Biochemist: A lone aspartate interrupts a run of greasy side chains on a strand of our target, a DUF2513 domain-containing protein from Serratia fonticola. The binder is a 69-residue minibinder.

Target: MQRNWDLIRDILLKTESLQNNEDLKASDLVGYNADEVRSHFALLGKAGYVELIDVSVLAGKSYILTGLTWAGHDFLDKIKDDTIWRKTVSLVKSKGVELSFDTIKVAVGVVVKNIFE

Starting binder: MSERIVSFFLMVLSNHMSPEDYKVAEPVLLEMVRKGATLQEVKEFVDVLLDNPTEESARAFYKKFLKRR

Structural biologist: Every structure and every effect on binding here is computed, a judgement of a predicted interface rather than a measurement.

Biochemist: Could K43H, in the binder's third helix, cost it some grip on the target?

Structural biologist: The starting design has no reliable placement on the target, so K43 has no contacts to cite. Yes, the predicted grip loosens. The variant cannot be placed either, which leaves the cause unclear.

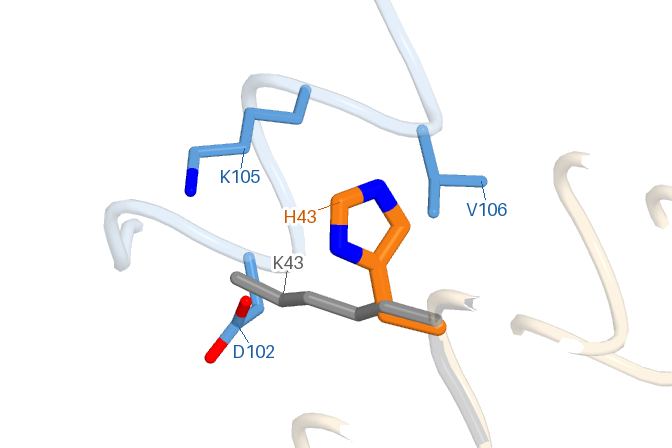
K43H near target D102, K105 and V106, with the old binder laid onto the new pose, the old side chain gray, the new one orange and target residues blue. Only one of the repeated predictions is pictured each time, with dashes for its possible hydrogen bonds; the discussion ignores those that don't recur across predictions.

Biochemist: What does R4H, in the first helix, do to complex formation?

Structural biologist: The partners of R4 are equally uncertain. Complex formation is predicted to be essentially unaffected, and the docking remains unresolved. The starting design stays.

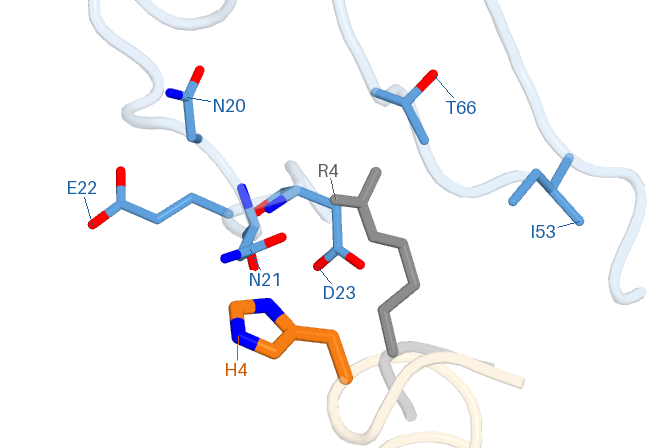
R4H with target N20, N21, E22, D23, I53 and T66.

Biochemist: Does binding rise after F8H, also in the first helix?

Structural biologist: F8 has no dependable contacts to begin with. Yes, predicted binding rises, and this becomes the running best. The binder now takes a defined position, with H8 against target V55 and I64. Perhaps a smaller, more polar ring fits better there while still offering a flat face for packing.

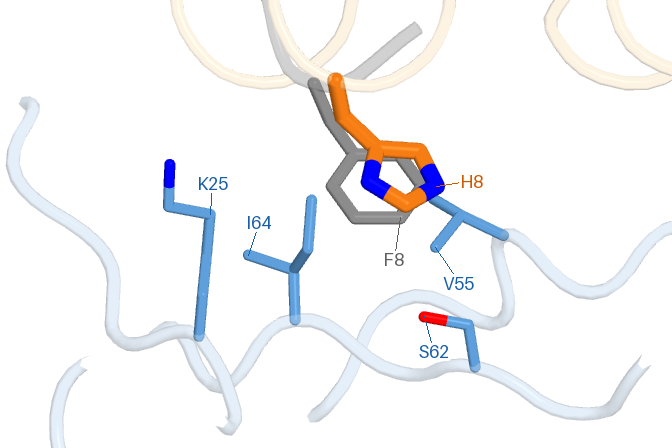
F8H with target K25, V55, S62 and I64.

Biochemist: Binder L39, in the third helix, only grazes target I53, D54 and V55. How does L39F rank against the running best?

Structural biologist: The running best is predicted to bind far more strongly. The variant loses its defined position. Such faint contacts don't explain that, though a bulky ring might disturb the binder's own packing.

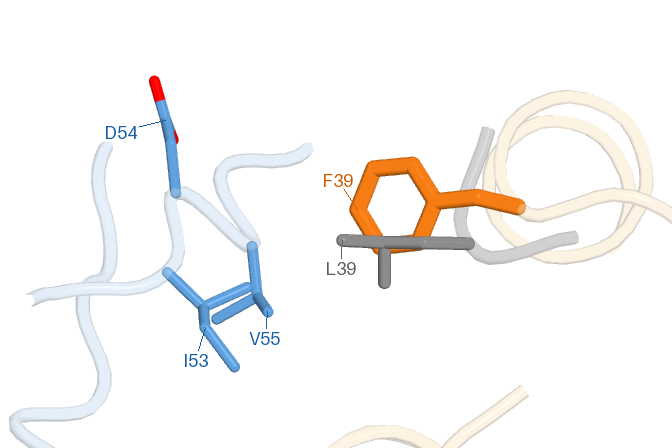
L39F with target I53, D54 and V55.

Biochemist: Can K43L be regarded as beneficial?

Structural biologist: Binder K43 now forms a salt bridge with target D54, hydrogen bonds to the backbone of D54 and S56, and lies against V55 and S56. No, the mutation is predicted to be highly detrimental, and no trustworthy docking remains. Leucine is greasy like lysine's stem but lacks the charged tip, which is probably what matters.

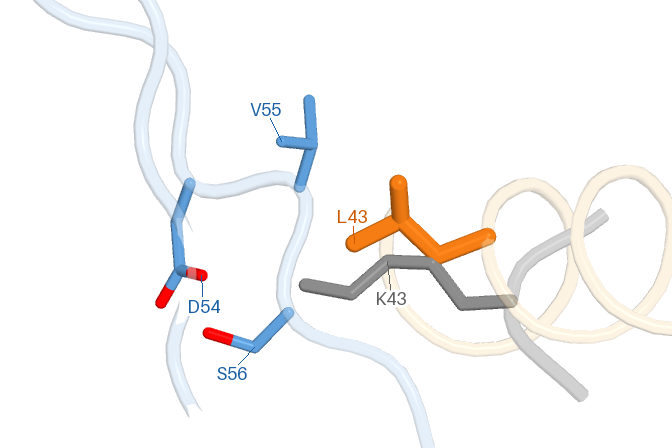
K43L with target D54, V55 and S56.

Biochemist: Could F9L with D47P weaken the grip?

Structural biologist: F9, in the first helix, rests on target V55. D47, in the third, meets target V57 and L58 and hydrogen bonds to the L58 backbone. Yes, the modelled grip loosens sharply, and the placement becomes uncertain. Proline tends to break helices, so it is the natural suspect, but the pair doesn't isolate it.

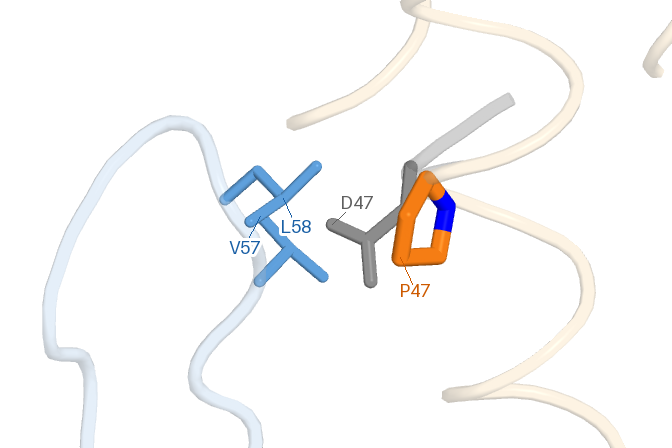
D47P with target V57 and L58.

Biochemist: What is the forecast for L39A, which trims the leucine skimming target I53, D54 and V55?

Structural biologist: Complex formation is predicted to be disfavoured, with no settled binding mode. Since both a larger and a smaller residue do worse, leucine's shape may be important.

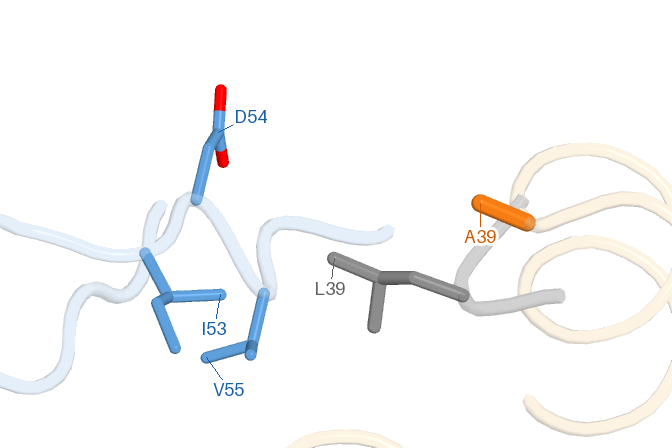
L39A with target I53, D54 and V55.

Biochemist: Does binding rise after D47N with D51E?

Structural biologist: D47 touches target V57 and L58, while D51, a helical turn along, has no consistent partner. Yes, computed binding rises, and both mutations join F8H in the running best. N47 retains the packing and the hydrogen bond to the L58 backbone, and E51 reaches L58. Binder F9, K43 and L50 also gain contact with target V57. Removing a charge beside this greasy loop could help, as could glutamate's longer reach, but neither can be credited alone.

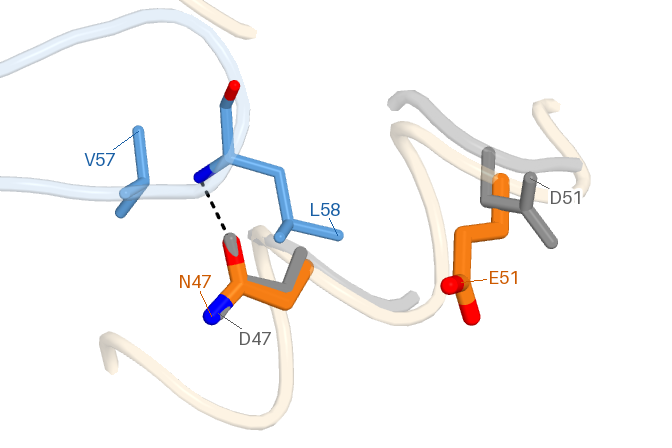
D47N and D51E with target V57 and L58.

Biochemist: In this new background, L39 still just brushes target I53, D54 and V55. Which binds more strongly, L39A or the running best?

Structural biologist: The running best, by a wide predicted margin. The variant again has no reliable placement, so the gains around the target's loop apparently cannot replace whatever leucine provides.

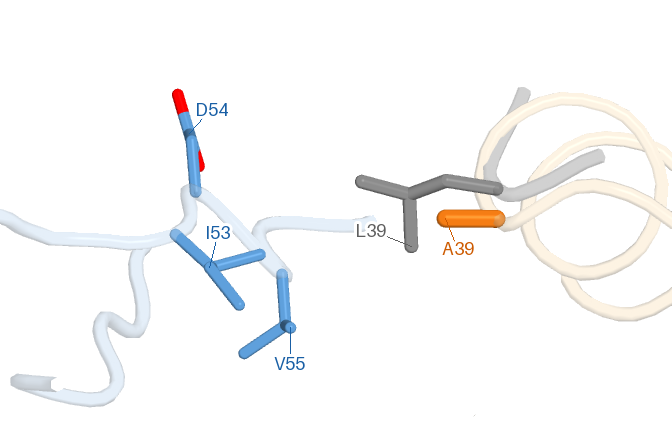
L39A with target I53, D54 and V55.

Biochemist: Is R4K with S7K beneficial for engaging the target?

Structural biologist: R4 lies against target D23 and K25 and forms salt bridges with D23 and D28. S7, on the same helix, scarcely reaches K25. No, the pair is predicted to be inconsequential and is not kept. K4 retains the D28 bridge, rests on D23 and hydrogen bonds to its backbone, while K7 finds no steady partner. One long cation seems to stand in for another.

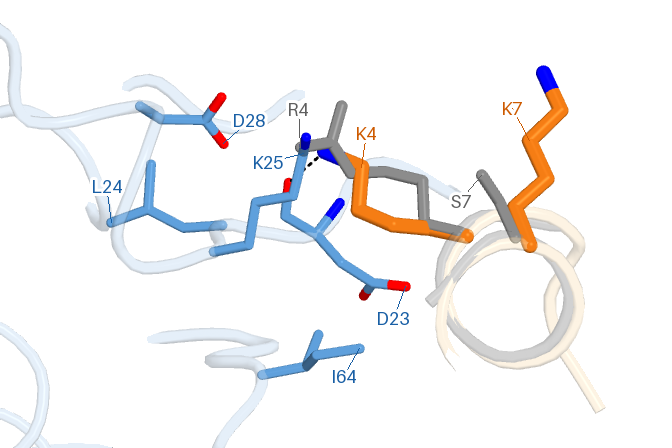
R4K and S7K with target D23, L24, K25, D28 and I64.

Biochemist: Could R4A, removing the arginine that pairs with target D23 and D28, cost some grip?

Structural biologist: No, the predicted grip tightens, and R4A enters the running best. A4 simply sits against target D23, so the contacts alone don't explain the gain. Exposed salt bridges often contribute little, and alanine may favour the helix or avoid placing a positive charge beside target K25.

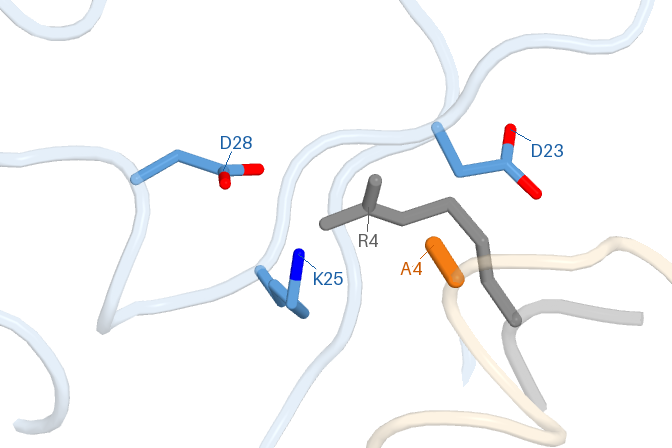
R4A with target D23, K25 and D28.

Biochemist: What should K43F do to complex formation?

Structural biologist: Here K43 holds target D54 through a salt bridge and a backbone hydrogen bond, and leans on V55 and V57. Complex formation is predicted to be strongly disfavoured. F43 still meets both valines, but the bonds to D54 vanish, and binder I5 loses target I53. As with leucine, hydrophobic contact seems a poor substitute for the amine.

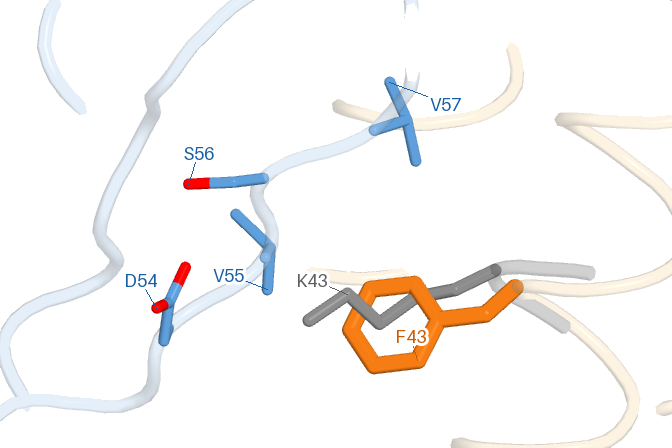
K43F with target D54, V55, S56 and V57.

Biochemist: Binder N47 contacts target V57 and L58, and E51 contacts L58. Does binding rise after N47E with E51Y?

Structural biologist: No, it falls steeply in the prediction. E47 preserves the packing and backbone hydrogen bond, but Y51 has no stable contact. Binder F9 and K43 lose target V57, and binder L50 loses target L58. The loop seems less snugly held, whether through the restored charge at 47, the ring at 51 or both.

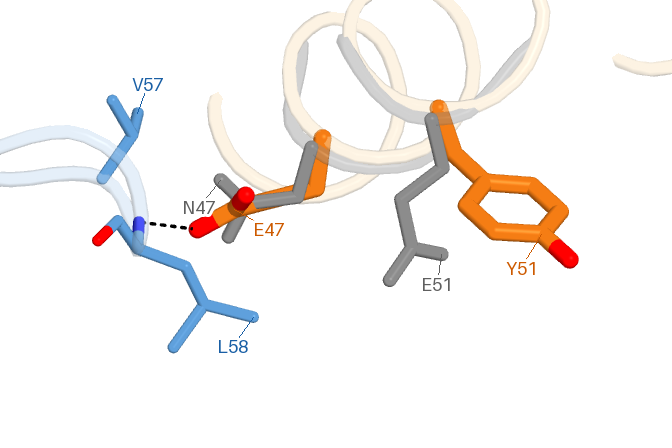
N47E and E51Y with target V57 and L58.

Biochemist: Binder F9 covers target V55 and V57. How does F9M rank against the running best?

Structural biologist: They look equivalent in predicted binding, so F9 stays. M9 covers the same valines, while binder A4 gains target I64 and binder I5 gains target V55. The position probably needs hydrophobic bulk more than an aromatic ring.

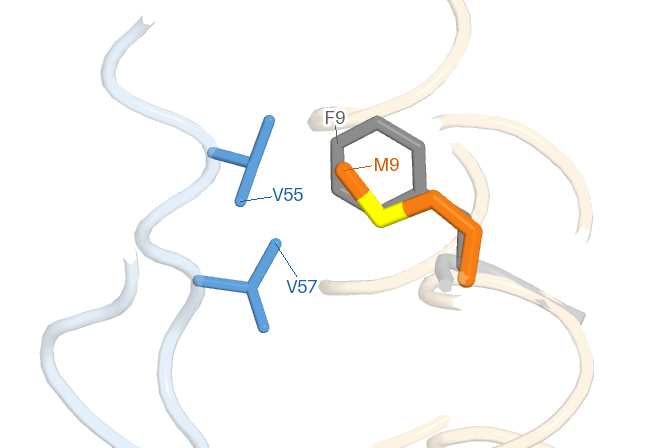
F9M with target V55 and V57.

Biochemist: Can H8N with L50E be counted as beneficial?

Structural biologist: H8 sits on target V55 and I64, and L50, in the third helix, on target V57, L58 and A59. No, the pair is predicted to be detrimental. N8 loses I64, and binder K43 loses V57. E50 keeps its neighbours and even adds hydrogen bonds to the backbone of L58 and A59. Losing the ring, or stripping water from a carboxylate, may outweigh those bonds.

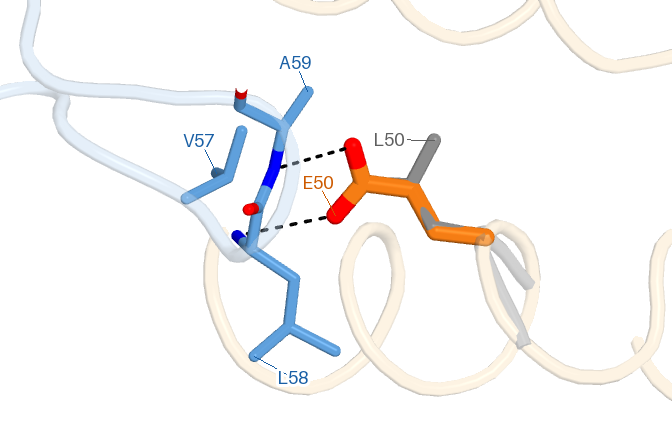
L50E with target V57, L58 and A59.

Biochemist: Could L50I, at that same contact with target V57, L58 and A59, loosen the grip?

Structural biologist: No, the modelled grip stays about as before, and L50 is retained. Isoleucine touches the same residues, suggesting that either aliphatic shape suits this loop.

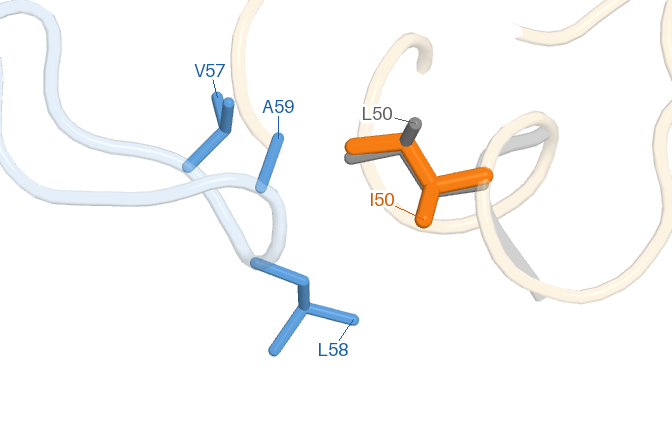
L50I with target V57, L58 and A59.

Biochemist: What about L39T with L50F? One leucine skirts target I53 through V55, and the other lies along V57 through A59.

Structural biologist: Complex formation is predicted to be disfavoured. T39 only grazes target D54 and V55, and F50 keeps L58 and A59 but loses V57. The ring may fit poorly, although the earlier losses at position 39 make threonine just as plausible a cause.

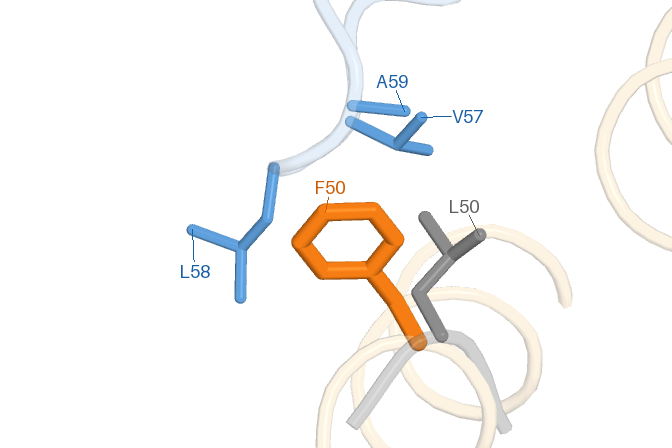
L50F with target V57, L58 and A59.

Biochemist: Binder A4 touches target D23. Does binding rise after A4I?

Structural biologist: No, predicted binding falls, although I4 keeps D23 and adds target I64. More contact need not mean a better fit. With alanine ahead of both arginine and isoleucine, a small, helix-friendly residue seems preferable here.

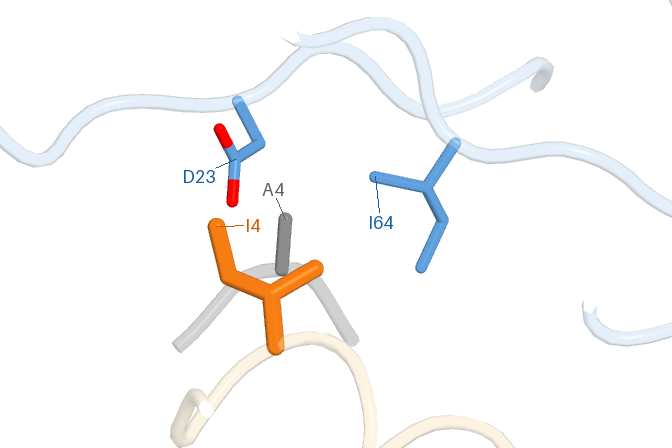
A4I with target D23 and I64.

Biochemist: Is H16Y with L39G beneficial for engagement?

Structural biologist: H16, in the first helix, hardly reaches target A59, and L39 has its glancing contact with target I53, D54 and V55. No, the pair is predicted to be severely detrimental. Y16 settles against A59, but G39 has no lasting contact, and binder K43 loses target V57. Glycine may destabilize the helix carrying K43, though tyrosine's share cannot be separated.

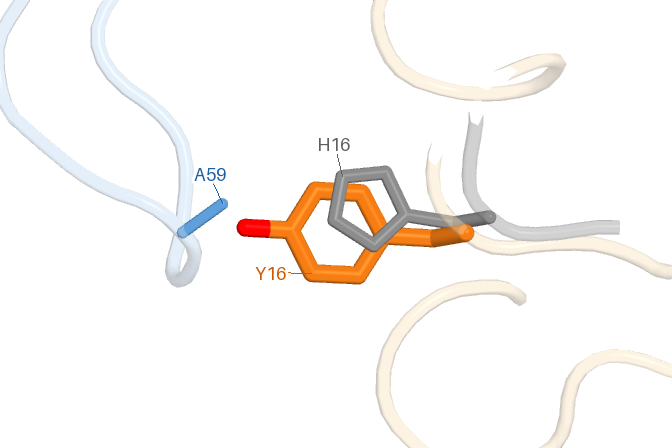
H16Y with target A59.

Biochemist: Which design is best overall?

Structural biologist: The one carrying R4A, F8H, D47N and D51E. It is predicted to bind far better than the start, with a confidently modelled interface.

Final binder: MSEAIVSHFLMVLSNHMSPEDYKVAEPVLLEMVRKGATLQEVKEFVNVLLENPTEESARAFYKKFLKRR

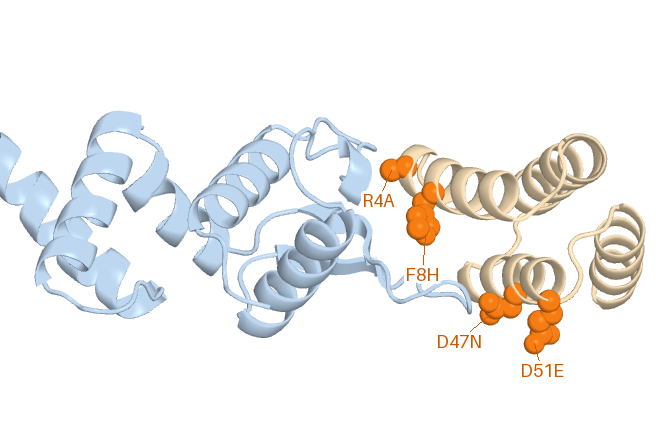
The whole final complex, with the target pale blue, the binder pale orange and side chains that differ from the start as orange spheres.

Biochemist: So what does this target want from a binder?

Structural biologist: The predictions favour two helices covering the target's hydrophobic I53, V55, V57, L58 and I64, with a lysine at binder position 43 answering the aspartate among them, D54. On the first helix, they favour a small residue at 4, histidine at 8 and hydrophobic bulk at 9, either phenylalanine or methionine. On the third, they favour leucine or isoleucine at 50, and N47 together with E51 against the target's loop. Leucine at 39 is worth keeping despite its slight contact, possibly because it supports the binder's fold.

They argue against replacing K43 or L39, against isoleucine at 4 and, less certainly because those mutations come in pairs, against proline or glycine in the third helix and acidic residues at 47 or 50.